# Editing an antibody Fv against a barrier-to-autointegration factor-like protein

The target is a barrier-to-autointegration factor-like protein from the fish Myripristis murdjan. Its site is mostly helical and rich in charged side chains, with a few loop residues contributing.

Target sequence: MNSSNKHQNFVSKPMEDKAVTDMPGIRGALGKRLQKQGFDKAYMLLGKFVAHKKNTEKFAKWLRETFGASAQQADICTRSLQEWCEIFLSTPTSCLDTTTSRPDTPTSCLDTPTSW

Starting Fv: VH: QVQLPESGPRLVKPSETLSLTCSVSGESINIVNYRWTWIRQHPGKGLEWIGNILFTGSTKYSPSLKTRLTISIDTSKNQFYLRLNSATAADTAVYYCARLNESYDDDEGVSAYMDVWGQGTTVTVSS VL: DIVMTQSPLSLPVTPGEPASISCRSSQSSEDSSLLSIYDWYLQKPGQSPQLLIYLVSKRASGVPDRFSGSGSGTYFTLKISRVEAEDVGVYYCMQSTLSSSTFGQGTKVEIK

Predicted starting complex, target first:
């Protein structure tokens, strides 16, 4: 699987019902360990990240200690969640305008609370 | 070809706001993998990272400057901006804008490097 | 706050001879659950900085193979196998974390 496409696909689109294995850094044995513990959807990891108050160090540590994620897997997954939040949970000053990634929202600016 | 010309006043009076513009030409500023970066270099000194901004407006700031620093972006103009409040002579420097290219790869890890740089603009803070 | 320490700060070289520059981060890998990113930049006299090495050891486009990078943990090295006159300038390492980036002080390479 092309990991750079996986990164772009994940951070550029609403999370919806994506599998946990669609997240950058989550594959192979780590993906199976997460699924076995009930974390089969990406939004469940987002929920955990938000529960850690988006603290990147605590979330990465939790992934490594609880699921045996490698340092690289934890780093990539955590950065992808933070970037996803920066794109979809922040209030930007201008509209998104990308040809390869488009939010499922209308073409209106994301900097208004009612348009997100 | 992507180019990042810096522009703005070359002379700033102490206590005023230092304001610069970086105009991105040759590509859209709205690219997920890029962060738009400011760096400065004091006379006879090394490079100092100031901060960067994602196309959505999310910023990262140097801890030493963050209390005076605002980086902003206007995607409709394909530009991003530096504002540094309460300027002093210590802010005299060459200011560069640069494009940070980030990529997350399951096999290679995380890469982040500034692959395109502006030519730099000298700003002097003096009465 | 991360401090990046380069050594040496000044490096006079004879053309044709090897050169080596080191960079050490104050950040321990035991102190963080996130990885740091390490790059090298070159600023030739009168020019803007340019990317030289990224991901510790990967050469940027157009960089000659006499340049190589290596390292792990908090200690990183840039080597020039055979210095040429065009290699003069100031070399900077840079560490990036998720929240910020920090340049080393720079190493001025000049022909002696």
């Amino acid at each position: 699987m092309n990991s750079s496409n996986k990164h772009q696909n994940f951070v550029s689109k609403p999370m919806e019902d994506k599998a946990v294995t669609d997240m950058p850094g989550i594959r192979g044995a780590l993906g199976k360990r997460l699924q076995k513990q009930g974390f089969d959807k990406a939004y469940m990891l987002l929920g955990k990240f938000v529960a850690h108050k988006k603290n990147t160090e605590k979330f990465a540590k939790w992934l490594r200690e609880t699921f045996g994620a490698s340092a690289q897997q934890a780093d990539i997954c955590t950065r992808s969640l933070q970037e996803w939040c920066e794109i979809f949970l922040s209030t930007p000053t201008s509209c998104l305008d990308t040809t390869t990634s488009r939010p499922d929202t209308p073409t209106s600016c994301l900097d208004t609370p009612t348009s997100w | 070809q992507v180019q990042l010309p810096e522009s703005g006043p070359r002379l700033v009076k102490p206590s005023e706001t230092l304001s610069l513009t970086c105009s991105v030409s040759g590509e859209s500023i709205n690219i997920v993998n890029y962060r738009w970066t400011w760096i400065r270099q004091h006379p006879g000194k090394g490079l100092e990272w100031i901060g960067n901004i994602l196309f959505t407006g999310s910023t990262k700031y140097s801890p030493s400057l963050k209390t005076r620093l605002t980086i902003s972006i206007d995607t409709s103009k394909n530009q991003f901006y530096l504002r540094l409040n309460s300027a002093t002579a210590a802010d005299t420097a060459v200011y560069y804008c640069a494009r940070l290219n980030e990529s997350y790869d399951d096999d290679e890890g995380v890469s982040a490097y500034m692959d395109v740089w502006g030519q730099g603009t000298t700003v002097t803070v003096s009465s | 706050d991360i401090v990046m320490t380069q050594s040496p700060l000044s490096l006079p070289v004879t053309p044709g001879e090897p050169a080596s520059i080191s960079c050490r981060s104050s950040q321990s890998s035991e102190d963080s659950s996130l990885l740091s990113i390490y790059d090298w930049y070159l600023q030739k006299p009168g020019q803007s900085p340019q990317l030289l090495i990224y991901l510790v050891s990967k050469r940027a486009s157009g960089v000659p193979d006499r340049f190589s990078g290596s390292g792990s943990g908090t200690y990183f090295t840039l080597k020039i196998s055979r210095v040429e006159a065009e290699d003069v300038g100031v070399y900077y390492c840079m560490q990036s974390t998720l929240s910020s980036s920090t340049f080393g002080q720079g190493t001025k390479v000049e022909i002696k």

Every structure here, and every gain or loss in binding, is a computational estimate rather than a measurement. Binder residues carry HC or LC, for heavy or light chain, and unprefixed residues belong to the target. Numbering is sequential along each chain, with no antibody scheme applied.

## Round 1: HC Val32Tyr, HC Asp107Arg, LC Leu35Arg

Swap in tyrosine in place of HC Val32 and arginine in place of both HC Asp107 and LC Leu35, and the Fv ends up a weaker predicted binder than the starting design, which remains the current lead.

HC Arg107 replaces a salt bridge to Arg27 with a like-charge pairing. LC Arg35 only grazes Ala71, Gln72 and Asp75, where leucine packs, and HC Tyr32 meets Gln8 instead of Ile87. Repulsion plausibly contributes, but the whole pose shifts and the edits cannot be separated.

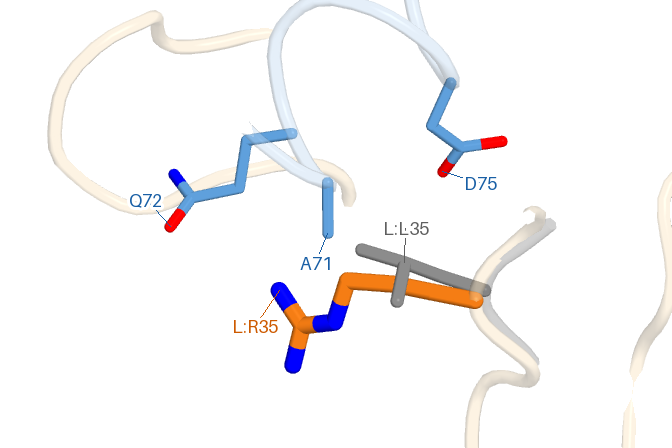
Arginine in place of LC Leu35 near Ala71, Gln72 and Asp75, with the old side chain gray, the new one orange and target residues blue. Only one of the repeated predictions is pictured each time, with dashes for its possible hydrogen bonds; the text goes by what most predictions agree on, which may be fewer bonds.

## Round 2: HC Val32Ile, LC Leu34Ala, LC Leu35Ile

Carrying isoleucine in place of HC Val32, alanine in place of LC Leu34 and isoleucine in place of LC Leu35, the binder is severely impaired in predicted binding relative to the current lead.

No reliable pose emerges. In the lead, LC Leu34 lies against Thr56, Glu57, Ala60, Asp75 and Thr78. Alanine is probably too short to span that patch, though either isoleucine could also matter.

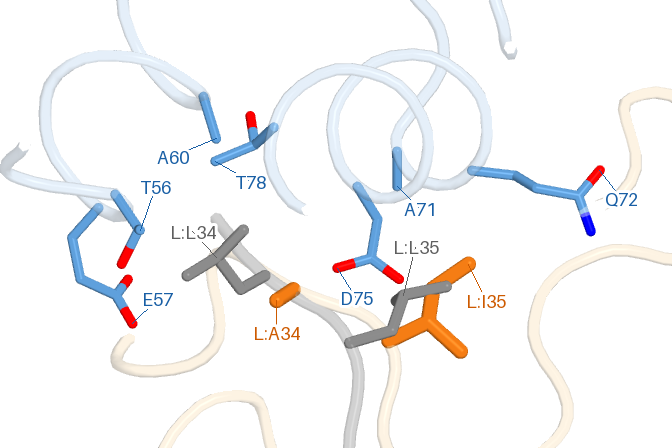
Alanine in place of LC Leu34 and isoleucine in place of LC Leu35, with Thr56, Ala71 and Asp75.

## Round 3: HC Arg35Trp, HC Thr56Ser, LC Leu34Phe

With tryptophan in place of HC Arg35, serine in place of HC Thr56 and phenylalanine in place of LC Leu34, the modelled grip loosens sharply compared with the current lead.

The variant cannot be placed with confidence. Tryptophan lacks the charge for HC Arg35's salt bridge to Glu86, and a rigid ring may fit poorly where LC Leu34 sits, but both explanations are conjecture.

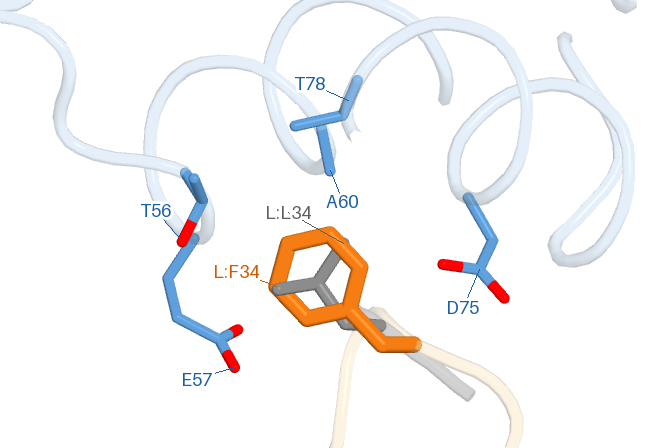
Phenylalanine in place of LC Leu34, with Thr56, Ala60, Asp75 and Thr78.

## Round 4: HC Val32Asn, LC Leu35Lys, LC Ile37Ala

Putting asparagine in place of HC Val32, lysine in place of LC Leu35 and alanine in place of LC Ile37 greatly weakens predicted binding, so the current lead stands.

In the lead, HC Val32 rests on Ile87, LC Leu35 covers Ala71, Gln72 and Asp75, and LC Ile37 brushes Arg79. Losing so much hydrophobic surface may be the trouble, although there is no trustworthy pose to inspect.

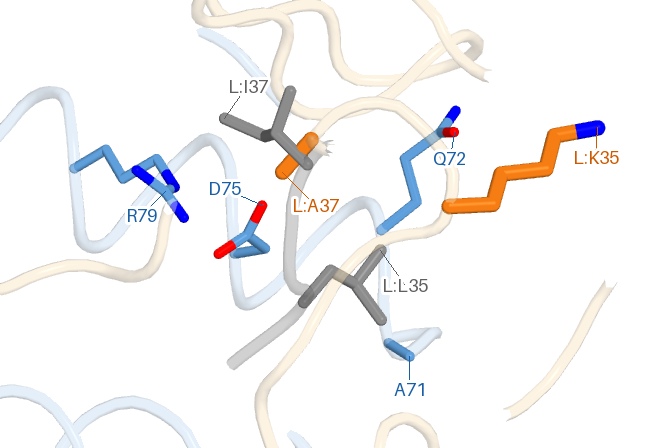
Lysine in place of LC Leu35 and alanine in place of LC Ile37, overlaid on the earlier pose beside Ala71, Asp75 and Arg79.

## Round 5: HC Thr56Ser

There is reason to expect that serine in place of HC Thr56 makes binding stronger, and this variant becomes the current lead.

Serine keeps this CDR-H2 position's hydrogen bond to the Glu86 backbone. It gives up threonine's contact with Ile87, which HC Leu54 picks up, so removing the methyl group may let the loop settle better. This also suggests that the other edits drive the loss in round 3.

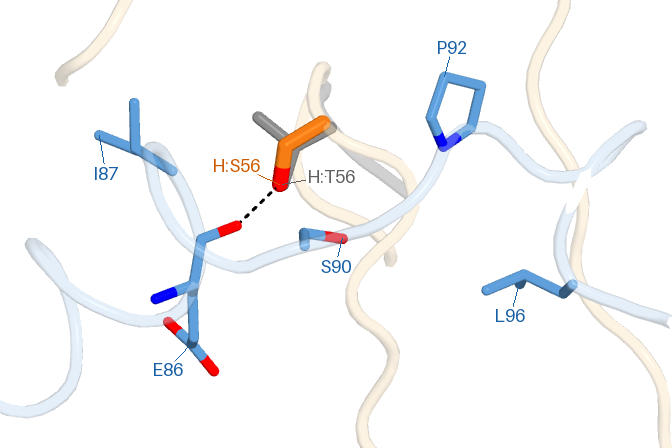
Serine in place of HC Thr56, with Glu86, Ile87 and Ser90.

## Round 6: HC Ser56Ile, LC Leu34Lys, LC Leu35Asn

Swap in isoleucine in place of HC Ser56, lysine in place of LC Leu34 and asparagine in place of LC Leu35, and the Fv ends up a far weaker predicted binder than the current lead.

Its placement is too uncertain to read contacts from. The edits remove the hydroxyl that bonds to the Glu86 backbone along with the packing leucines of CDR-L1, probably undermining both regions.

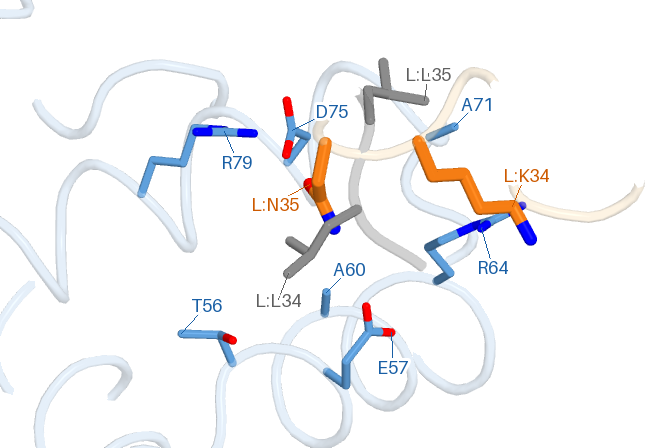
Lysine in place of LC Leu34 and asparagine in place of LC Leu35, overlaid on the earlier pose beside Thr56, Ala71 and Asp75.

## Round 7: HC Ser58Arg

Carrying arginine in place of HC Ser58, the binder is heavily impaired in computed binding relative to the current lead.

The serine sits against Glu86 and hydrogen-bonds to it. Arginine looks like a natural partner for glutamate, yet no dependable pose results. It may simply be too long for this close approach.

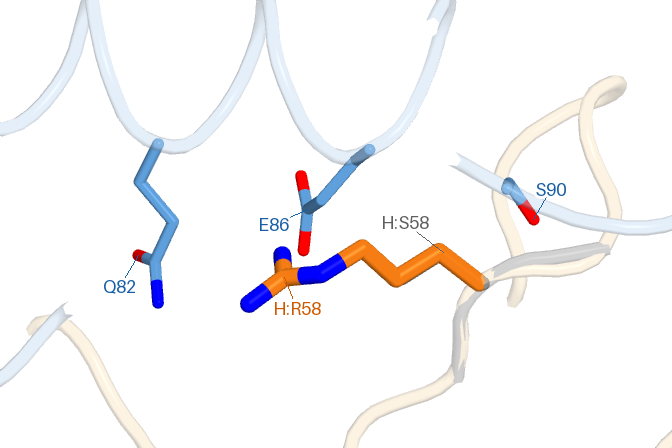
Arginine in place of HC Ser58, overlaid on the earlier pose beside Gln82, Glu86 and Ser90.

## Round 8: LC Leu98Ala

With alanine in place of LC Leu98, the predicted grip loosens, and the current lead is kept.

This CDR-L3 leucine leans on the target's Thr56, Arg79 and Gln82, whereas alanine scarcely reaches Arg79 and Gln82. Polar side chains offer carbon surface too, and leucine presumably has the length to use it.

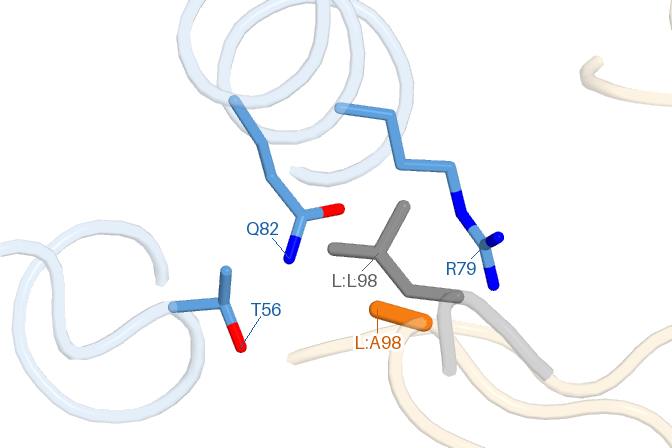
Alanine in place of LC Leu98, with Thr56, Arg79 and Gln82.

## Round 9: LC Ser33Tyr, LC Leu34Met, LC Ser61Ala

Putting tyrosine in place of LC Ser33, methionine in place of LC Leu34 and alanine in place of LC Ser61 strengthens predicted binding. All three join HC Ser56 in the current lead.

LC Tyr33 retains serine's main-chain hydrogen bond to Glu57 and its packing against Ala60 and Lys61. It adds a hydrogen bond to Glu65, plus packing and a main-chain bond with Arg64. LC Met34 holds Thr56, Asp75 and Thr78 but releases Glu57 and Ala60. LC Ala61, like the serine before it, makes no lasting contact, and HC Val32 loses a contact with Val11. The tyrosine's reach is an attractive explanation, but no variant isolates it.

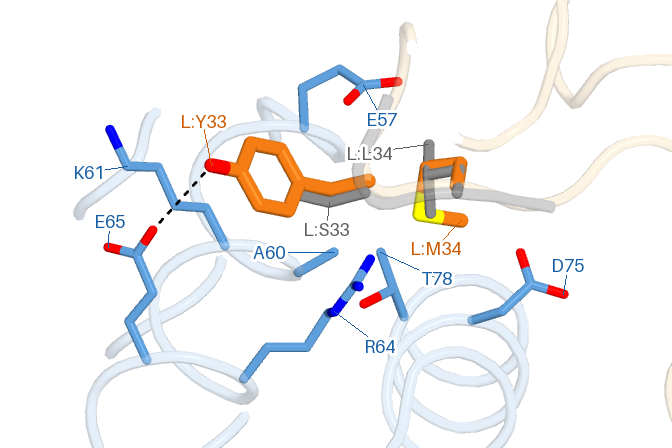
Tyrosine in place of LC Ser33 and methionine in place of LC Leu34, with Lys61, Arg64, Glu65 and Asp75.

## Round 10: LC Met34Ser

There is reason to expect that serine in place of LC Met34 makes binding much weaker than the current lead's.

Methionine's packing against Thr56, Asp75 and Thr78 gives way to glancing contact with Asp75 and Arg79. Next door, LC Tyr33 gains packing against Glu57 but loses its main-chain bond to Arg64. A sizeable, flexible, nonpolar side chain seems to fill this patch and steady the loop.

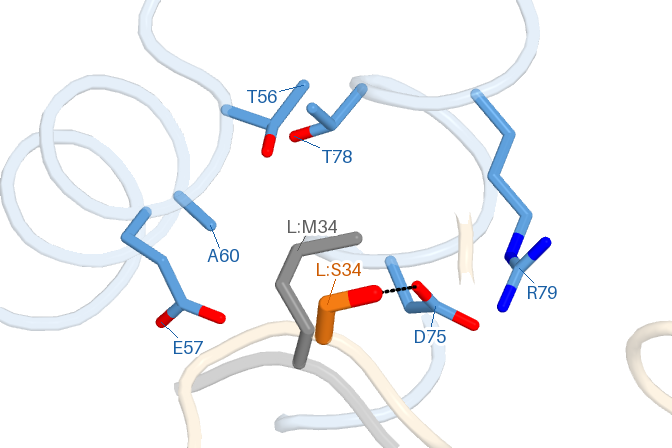
Serine in place of LC Met34, with Thr56, Asp75, Thr78 and Arg79.

## Round 11: HC Tyr104Asp

Swap in aspartate in place of HC Tyr104 and the Fv is predicted to end up a much weaker binder than the current lead.

This CDR-H3 tyrosine nestles among His7, Ile76, Arg79 and Ser80 and hydrogen-bonds to Glu83. The variant has no convincing pose, but aspartate would likely forfeit the ring's packing while bringing negative charge toward Glu83.

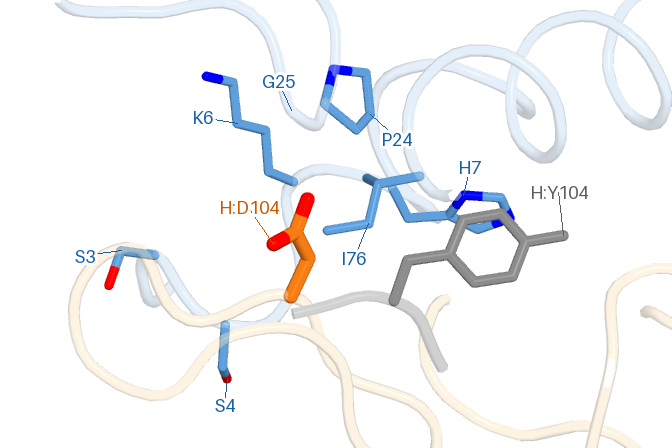
Aspartate in place of HC Tyr104, with Lys6, His7 and Ile76.

## Round 12: HC Ser58Asp

Carrying aspartate in place of HC Ser58, the binder is greatly impaired in modelled binding relative to the current lead.

Aspartate still lies against Glu86, but the hydrogen bond is replaced by neighboring negative charges, which probably repel. Together with round 7, this points to a preference for a small, neutral hydrogen-bond donor.

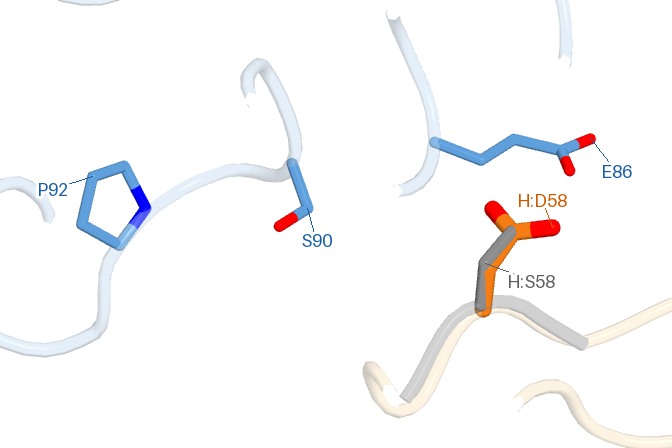
Aspartate in place of HC Ser58, with Glu86, Ser90 and Pro92.

## Round 13: HC Ser103Thr, HC Asp105Ser, LC Thr97Ile

With threonine in place of HC Ser103, serine in place of HC Asp105 and isoleucine in place of LC Thr97, the computed grip loosens compared with the current lead.

The original residues only skim the target. HC Ser105 still brushes Gln72 and Ile76, while HC Thr103 and LC Ile97 make no steady contact. The cost may be indirect: HC Tyr104 leaves Ser80, and HC Asp106 trades its Lys6 salt bridge and its bond to the Gly25 backbone for a salt bridge with Arg27. Which edit is responsible is unresolved.

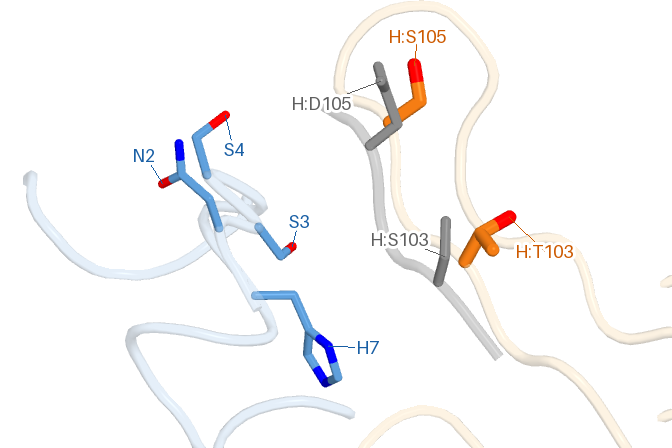
Threonine in place of HC Ser103 and serine in place of HC Asp105, with Ser3, Ser4 and His7.

## Round 14: HC Phe55Val

Valine in place of HC Phe55 greatly weakens predicted binding, leaving the current lead in place.

The phenyl ring rests on Ile87, whereas valine finds no stable contact. HC Ser56 now touches Ile87 and HC Asp106 gains a salt bridge to Arg27, but these apparently cannot make up for the ring's hydrophobic cover.

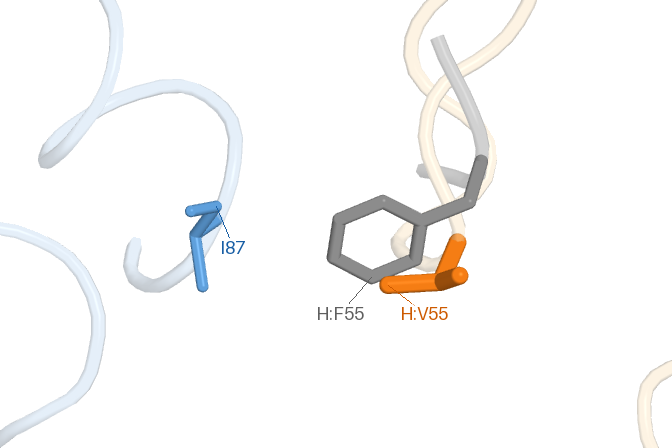
Valine in place of HC Phe55, with Ile87.

## The final design and what the target wants

The best design comes from round 9 and carries HC Ser56, LC Tyr33, LC Met34 and LC Ala61. It is predicted to bind far better than the start, with a confidently modelled interface.

Final Fv: VH: QVQLPESGPRLVKPSETLSLTCSVSGESINIVNYRWTWIRQHPGKGLEWIGNILFSGSTKYSPSLKTRLTISIDTSKNQFYLRLNSATAADTAVYYCARLNESYDDDEGVSAYMDVWGQGTTVTVSS VL: DIVMTQSPLSLPVTPGEPASISCRSSQSSEDSYMLSIYDWYLQKPGQSPQLLIYLVSKRAAGVPDRFSGSGSGTYFTLKISRVEAEDVGVYYCMQSTLSSSTFGQGTKVEIK

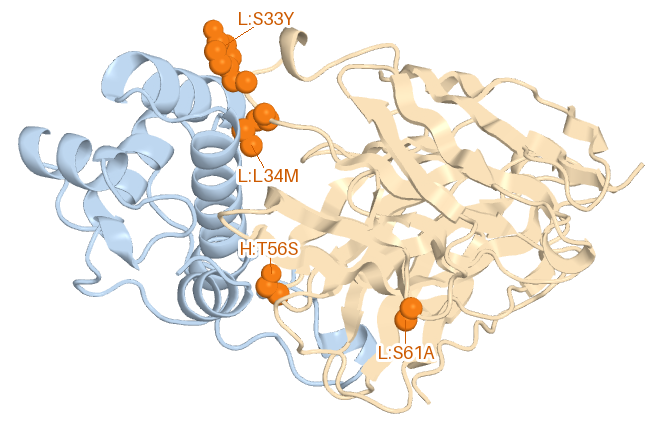
The final complex, with the target pale blue, the binder pale orange and side chains that differ from the start as orange spheres.

Around Glu86 and Ile87, the predictions favor an aromatic ring at HC Phe55 and small, neutral hydroxyls at HC Ser56 and HC Ser58, alongside the HC Arg35 salt bridge. In CDR-H3 they favor HC Tyr104, which combines packing with a bond to Glu83. The best model also pairs HC Asp106 with Lys6 and HC Asp107 with Arg27, though none of these salt bridges is tested alone.

On the light chain, they favor nonpolar bulk at LC Met34 and LC Leu98. Support for LC Tyr33 reaching Arg64 and Glu65, and for keeping LC Leu35, comes only from combined edits. They argue against shrinking the packing side chains, introducing like charges beside Glu86 or Arg27, and forcing a long residue into a close polar contact merely because its charge is complementary.